# Designing a nanobody against HycH

The nanobody in this tutorial covers a helical surface of HycH, a formate hydrogenlyase maturation protein. Small and hydrophobic side chains lie there alongside histidines, aspartates and other polar groups. All structures and binding effects described here come from computation, not experiment.

Target sequence: MSEKVVFSQLSRKFIDENDATPAEAQQVVYYSLAIGHHLGVIDCLEAALTCPWDEYLAWIATLEAGSEARRKMEGVPKYGEIVIDINHVPMLANAFDKARAAQTSQQQEWSTMLLSMLHDIHQENAIYLMVRRLRD

Starting binder sequence: QVQLVETGGGLVQAGGSLRLSCATSGFISLLDAVGWYRQAPGKERELVASIINDGRTKYADSVKGRFTISRDNAKNTISLEMNSLKPDDTAVYYCNIINIFDPSIQNWGQGTQVTVSS

Folding the sequences together gives this model.
């Protein structure tokens, strides 16, 4: 009933400072930190944006149908979670800026919050977002 | 394509204050950083202050604590409050808009002279 989408900001810089970890194992560390936050064991994730589930769906539906940005954000309903990193920043930033004119005030606020998080990634490429569907 | 017009420059005594304004002819994108640069004779143009759409600012070290940038989206204006002015602040001040993600996309104003007498 209280399903939501949560945007959490992480930094690979935290992982890189523990540099004994091979690159292929870094994904395991990544998921362990995210799981720890979900279970409250390791509190290294801060929720930057939380959207009710149905409102998330309506928000991403304002993106151009068939676009790369819309397919990326539809990964949350499809897979339960996505990662947003530096490789996605220009594509997502342009798509949400373009969609703003067709958005409600709430959707515009969320798009502005997302653009702020994309700017953080642009400034510090080790930063990334985990975007997850969660049930209360 | 976006036109920028600076106002508020002039002559002021050291220790004085000025407020620069920049009016824009069009909509400022969420992707843009807006800001002020200055150029003194014989020197390169340098960043003074910038602001992005979420309110984050950046200032040159030489102006921190003395200058404040602000943005009024309803009026399509960018302002620079300049306090405790020094002769070294004498320059032509330019307003600009630059795309954060593609800095080759940028627009500049014509500039306004600020002169600080000792």
């Amino acid at each position: 009933m209280s399903e939501k989408v949560v945007f959490s900001q992480l930094s690979r810089k935290f992982i890189d400072e523990n540099d004994a970890t091979p690159a292929e194992a870094q994904q395991v560390v990544y998921y362990s930190l995210a799981i720890g936050h979900h279970l409250g064991v390791i509190d290294c994730l801060e929720a930057a944006l939380t959207c009710p589930w149905d409102e998330y769906l309506a928000w991403i539906a304002t993106l151009e149908a068939g676009s790369e940005a819309r397919r990326k954000m539809e990964g949350v309903p499809k897979y339960g979670e996505i990662v947003i990193d530096i490789n996605h920043v220009p594509m997502l930033a342009n798509a949400f800026d373009k969609a703003r004119a067709a958005q409600t005030s709430q959707q515009q606020e969320w798009s502005t919050m997302l653009l702020s998080m994309l700017h953080d990634i642009h400034q510090e490429n080790a930063i990334y977002l985990m975007v997850r569907r969660l049930r209360d | 394509q976006v036109q920028l017009v600076e106002t508020g420059g002039g002559l002021v005594q050291a220790g004085g204050s000025l407020r620069l304004s920049c009016a824009t002819s069009g909509f400022i994108s969420l992707l843009d950083a807006v800001g002020w640069y200055r150029q003194a004779p014989g020197k390169e143009r340098e960043l003074v202050a910038s602001i992005i759409n979420d309110g984050r600012t950046k200032y040159a070290d030489s102006v921190k604590g003395r200058f404040t940038i602000s943005r009024d989206n309803a009026k399509n204006t960018i302002s620079l409050e300049m306090n405790s002015l020094k002769p070294d602040d004498t320059a032509v001040y330019y307003c600009n808009i630059i795309n954060i993600f593609d800095p080759s996309i940028q627009n500049w104003g014509q500039g306004t002279q600020v002169t600080v007498s000792s």

Residues are numbered sequentially along each chain, without an antibody numbering scheme. At the start, the binder's CDR1 loop lies over target A93, N94, D97, R100 and L115. CDR2 meets target S116, H119 and D120, and CDR3 meets target V89, A93, H119 and H122. Every mutation is in the binder, and each variant is made from and compared with the running best, initially the starting design.

## L30F and L31I

Which way does affinity move with L30F and L31I in CDR1?

Prediction: Nowhere; it stays about level. F30 keeps the leucine's contacts and adds target T112, while I31 adds target L115. The extra hydrophobic contact brings no evident gain, and the starting design stays.

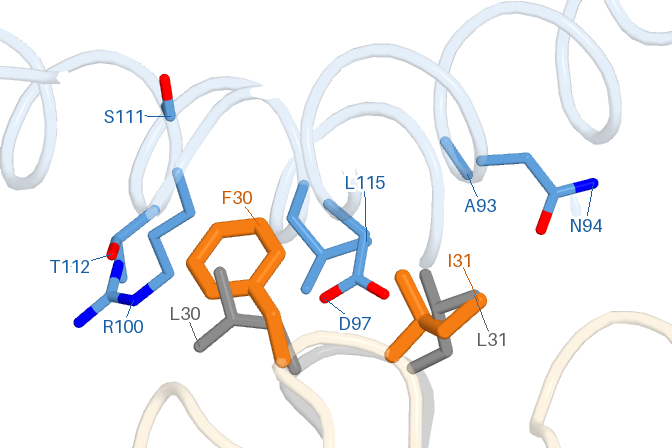
L30F and L31I near target A93, D97, T112 and L115, with old side chains gray, new ones orange and target residues blue. These views use one predicted model apiece and draw its polar contacts as dashes; the text follows the consensus of the predictions, so the two can differ.

## R56L and F101W

Does the R56L, F101W variant bind more strongly or more weakly?

Prediction: More weakly. Binder R56 hydrogen-bonds to target S116 and forms a salt bridge with D120, neither of which a leucine side chain can do. Tryptophan enlarges the ring lying against target V89, A93, H119 and H122. The variant has no reliable placement, and either mutation could be responsible.

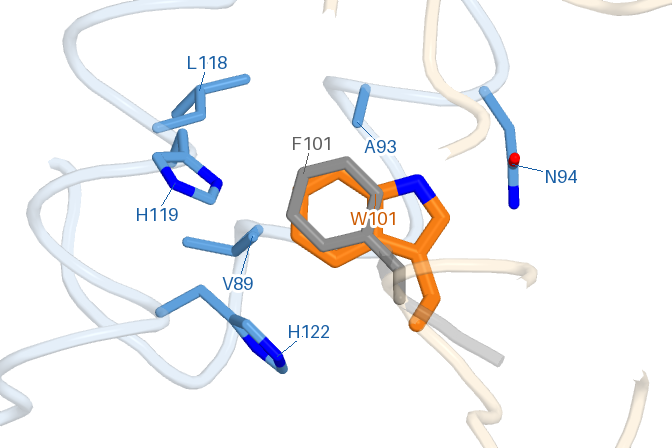
F101W beside target V89, A93, H119 and H122.

## L31Y

Is binding increased, decreased or unchanged by L31Y?

Prediction: Decreased. Binder L31 rests against target A93, N94 and D97. Tyrosine may be too bulky there, though the variant's position is too uncertain to tell.

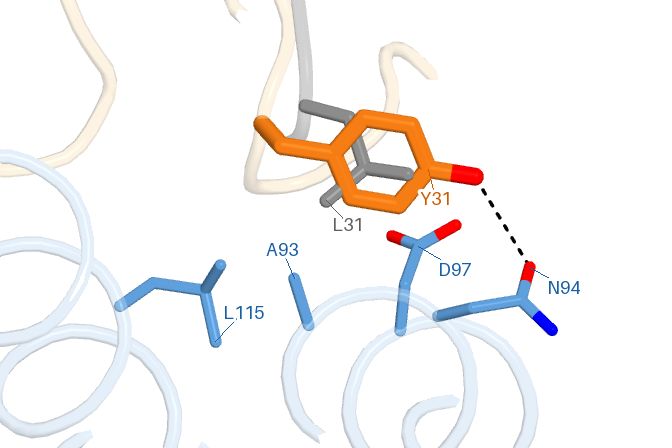
L31Y near target A93, N94 and D97.

## D54N

Where does the CDR2 variant D54N land relative to the running best?

Prediction: Below it. Binder D54 hydrogen-bonds to target S116. Asparagine could do so too, yet no dependable pose emerges. The charge may matter, but the contacts do not show why.

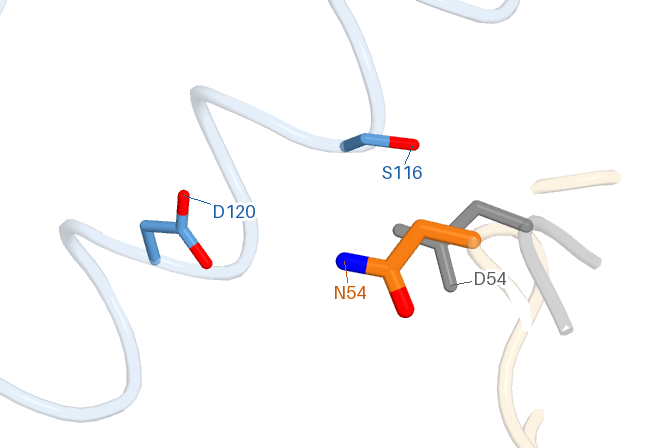
D54N with target S116 and D120.

## L31N and F101A

In which direction do L31N and F101A take affinity?

Prediction: Sharply upward, making this the running best. N31 hydrogen-bonds to the backbone of target A93. A101 gives up the ring's contacts with target V89, H119 and H122 and sits against A93 and N94.

The binder shifts: L30 trades its backbone hydrogen bond to target D97 for one to H119, and N53 gains a bond to target S116 as R56 loses one. Removing the ring may permit a better seating, but the two mutations cannot be credited separately.

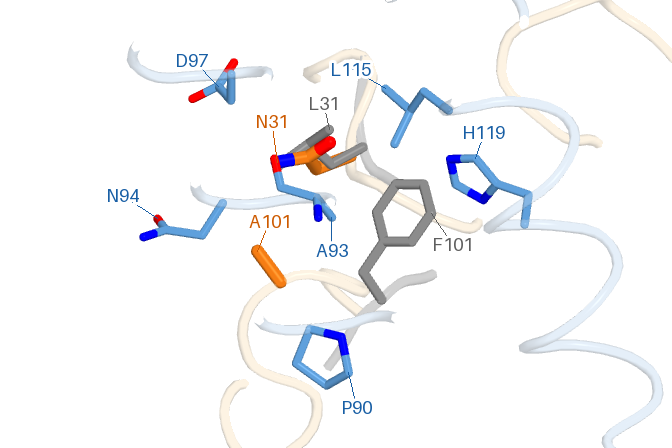
L31N and F101A near target A93, N94 and H119, with the old binder laid onto the new pose.

## I100L and A101M

Is binding stronger or weaker with I100L and A101M in CDR3?

Prediction: Much weaker. In the running best, I100 nestles among target V89, A93, L115, L118, H119 and H122. This variant reshapes that side chain and lengthens its neighbor, and its placement becomes uncertain.

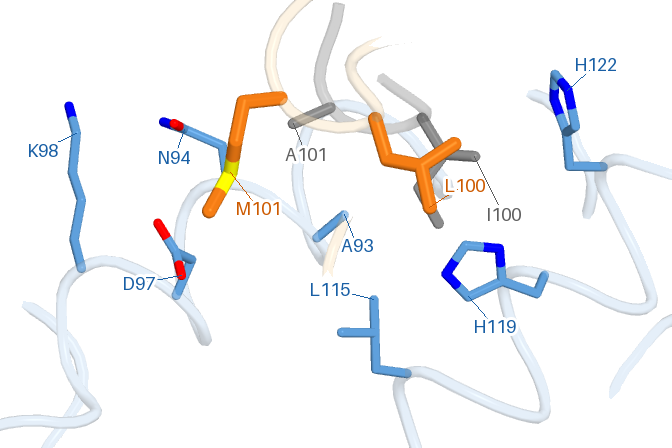
I100L and A101M near target A93, N94 and H119, with the variant laid onto the earlier design's pose.

## I100L

Does I100L alone increase binding, decrease it or leave it unchanged?

Prediction: It decreases binding greatly. Leucine keeps most of isoleucine's partners but loses target L115. The binder moves, and despite some new contacts, its N53 and D54 lose their hydrogen bonds to target S116. The branching of the side chain seems to matter, and this mutation could account for the previous result without A101M.

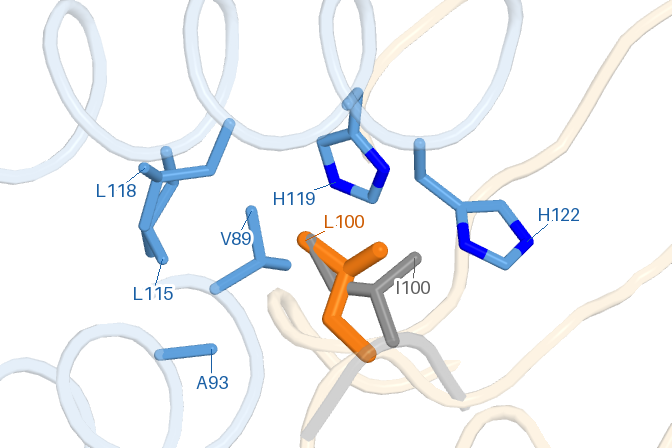
I100L among target V89, A93, L115, L118, H119 and H122.

## I52R and N53F

How does the I52R, N53F variant compare with the running best?

Prediction: It lands above it, and both mutations carry forward. Binder I52 touched only target H119. Arginine keeps that contact and adds a salt bridge to D120 and hydrogen bonds to Q123 and the S116 backbone.

F53 gives up asparagine's hydrogen bond to target S116 but spreads across T112, L115, S116 and H119. The pair plausibly matches charge to the polar end of this helix and a flat ring to the stretch beside it.

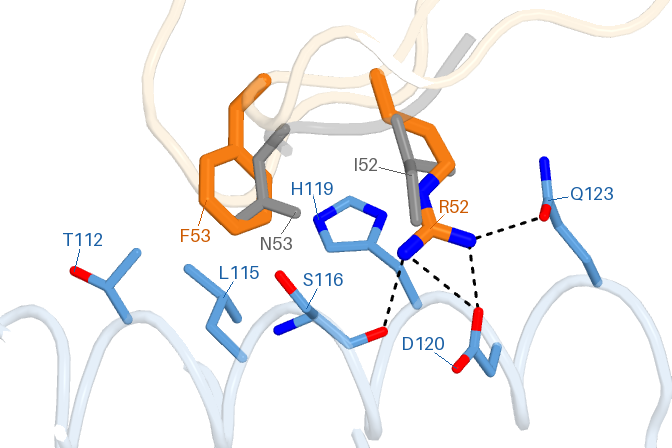
I52R and N53F along target T112, L115, S116, H119, D120 and Q123.

## F53Y and I100Q

Which way do F53Y and I100Q move affinity?

Prediction: Steeply downward. One adds a hydroxyl to the ring over target L115, and the other puts an amide against target V89 and L118. Burying polar groups may be costly, but no trustworthy pose is available to separate their effects.

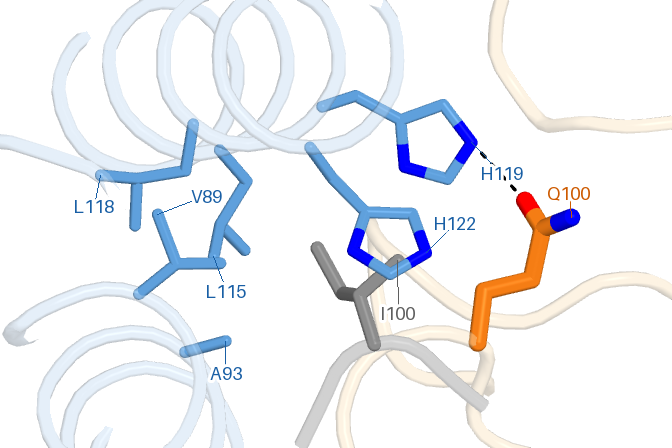
I100Q amid target V89, A93, L118 and H122.

## F53S and A101Y

Stronger or weaker: which describes binding with F53S and A101Y?

Prediction: Far weaker. S53 only grazes target T112, while Y101 reaches target V89, A93 and H122, much as the original phenylalanine did. The binder shifts, and L30's backbone bond returns from target H119 to D97. A ring at 101 may favor the earlier seating, though the loss of F53 confounds the comparison.

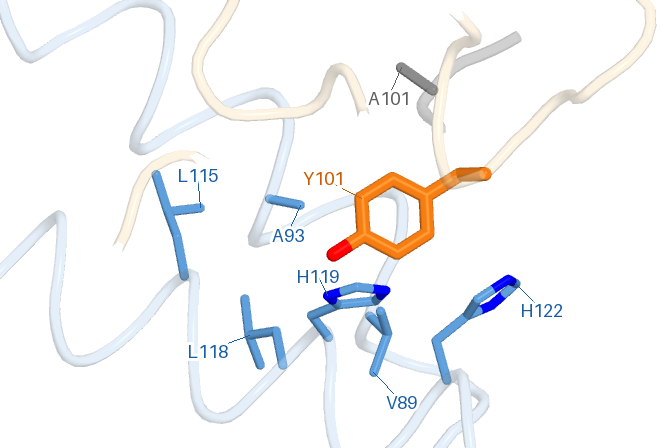
A101Y near target V89, A93 and H122, with the old binder laid onto the new pose.

## N31R and F53L

Do N31R and F53L raise binding, lower it or leave it alone?

Prediction: They lower it considerably. R31 forms a salt bridge with target D97 but gives up the bond to the A93 backbone. L53 makes no lasting contact, and binder L30 loses target L115 and H119. The new charge pair evidently does not make up for these losses.

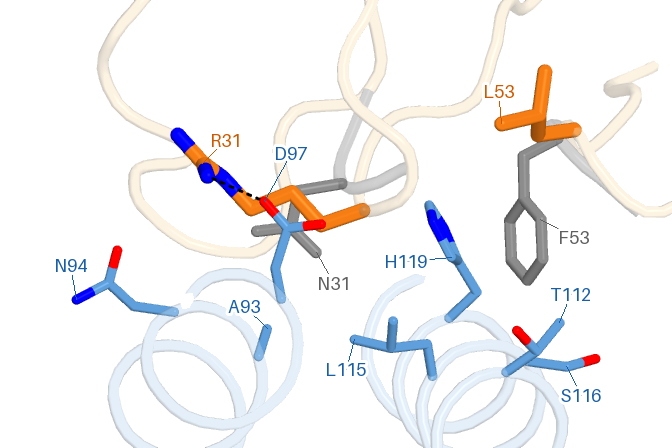
N31R and F53L near target A93, D97, L115 and H119.

## F53Y

Where does F53Y alone stand against the running best?

Prediction: Far below it. Tyrosine holds none of phenylalanine's contacts with target T112, L115, S116 and H119 steadily. Its hydroxyl may lack room or a partner. This mutation could explain the earlier F53Y, I100Q result, leaving the effect of glutamine unknown.

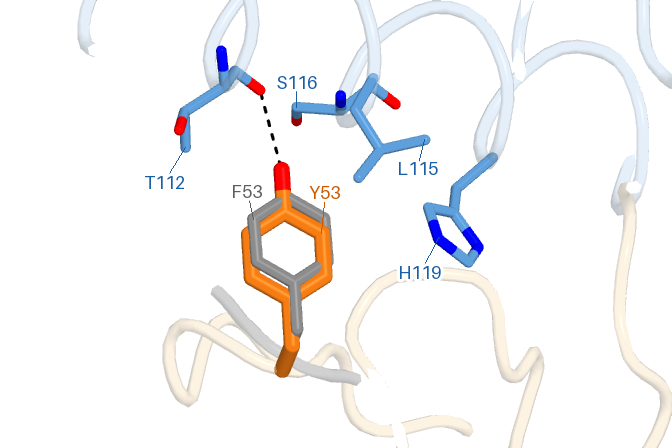
F53Y with target T112, L115, S116 and H119.

## R52L and A101G

Does affinity rise or fall with R52L and A101G?

Prediction: It falls. L52 retains target H119 but loses the polar links to S116, D120 and Q123, although binder S50 picks up Q123. G101, lacking alanine's methyl group, merely brushes target P90, A93 and N94. Either loss may contribute.

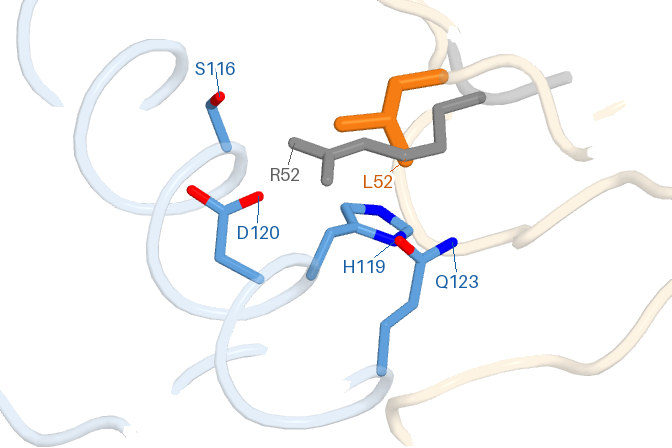
R52L beside target S116, H119, D120 and Q123.

## I98G

Does I98G in CDR3 make binding stronger or weaker?

Prediction: Stronger, and it joins the running best. Binder I98 only skims target H122, and glycine makes no persistent contact, so the contacts do not explain the gain. Glycine might let the loop settle more comfortably.

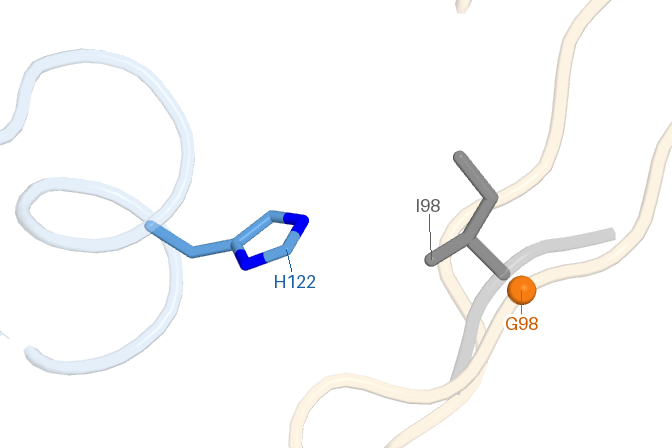
I98G near target H122.

## L30Y and F53D

Is binding increased, decreased or unchanged with L30Y and F53D?

Prediction: Greatly decreased. Y30 gains a hydrogen bond to target D97 but loses contact with R100. D53 holds none of the ring's contacts, and binder N31 and R52 lose their bonds to target A93 and Q123, respectively. Losing F53 is a plausible cause, though L30Y is not tested alone.

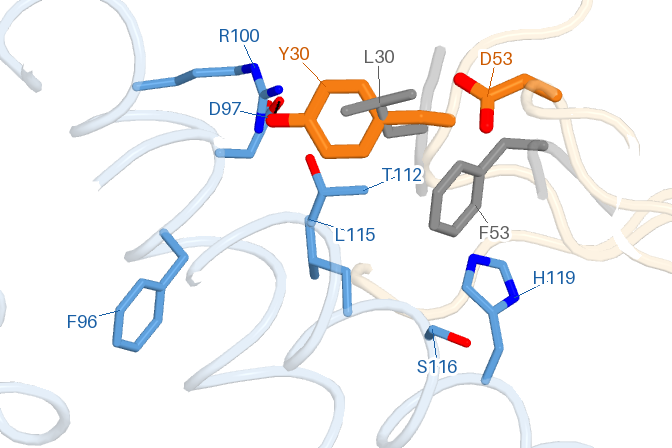
L30Y and F53D near target D97, R100, L115 and H119.

## R52M

Where does R52M land relative to the running best?

Prediction: Well below it. Methionine still touches target H119 but cannot reproduce arginine's bonds to S116, D120 and Q123. Binder R56 gains a bond to S116 and binder K58 pairs with D120, apparently without compensating. This single change suggests that arginine's charged, hydrogen-bonding tip matters here.

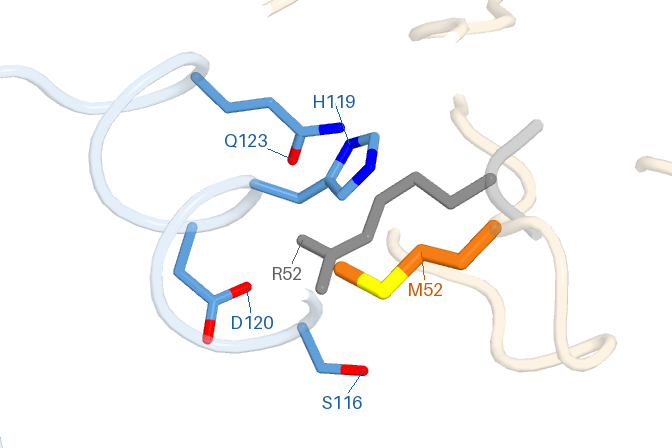
R52M facing target S116, H119, D120 and Q123.

## The overall best design

The best design carries L31N, I52R, N53F, I98G and F101A. It is predicted to bind far better than the start, with a confidently modelled interface.

Final binder sequence: QVQLVETGGGLVQAGGSLRLSCATSGFISLNDAVGWYRQAPGKERELVASIRFDGRTKYADSVKGRFTISRDNAKNTISLEMNSLKPDDTAVYYCNIGNIADPSIQNWGQGTQVTVSS

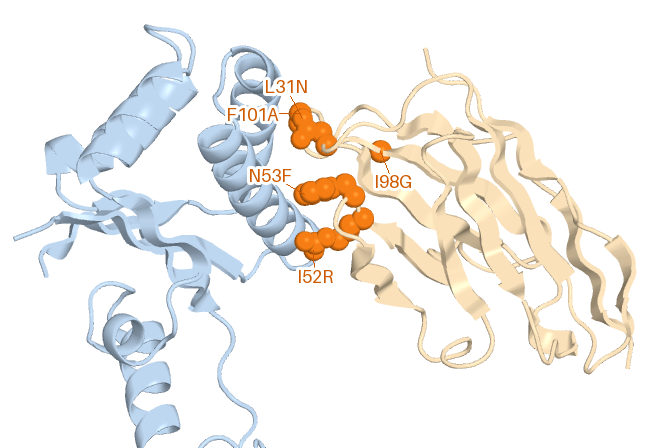
The final complex, with the target pale blue, the binder pale orange and side chains that differ from the start as orange spheres.

## What HycH wants from a binder

The predictions favor three closely fitted binder side chains around target H119. Arginine at 52 reaches S116, D120 and Q123, phenylalanine at 53 covers T112, L115 and S116, and isoleucine at 100 fits against V89, A93, L118 and H122.

In support, binder D54 bonds to target S116, binder R56 pairs with target D120, and the backbone of binder L30 bonds to target H119. Near target A93, the predictions favor asparagine at 31 together with alanine at 101, and they prefer glycine to isoleucine at 98.

They argue against uncharged replacements for R52, tyrosine at 31 and, less certainly because other mutations came along, bulky residues at 101. Every variant that replaces F53 fares much worse. Even conservative swaps need caution: D54N, I100L and F53Y each weaken predicted binding on their own.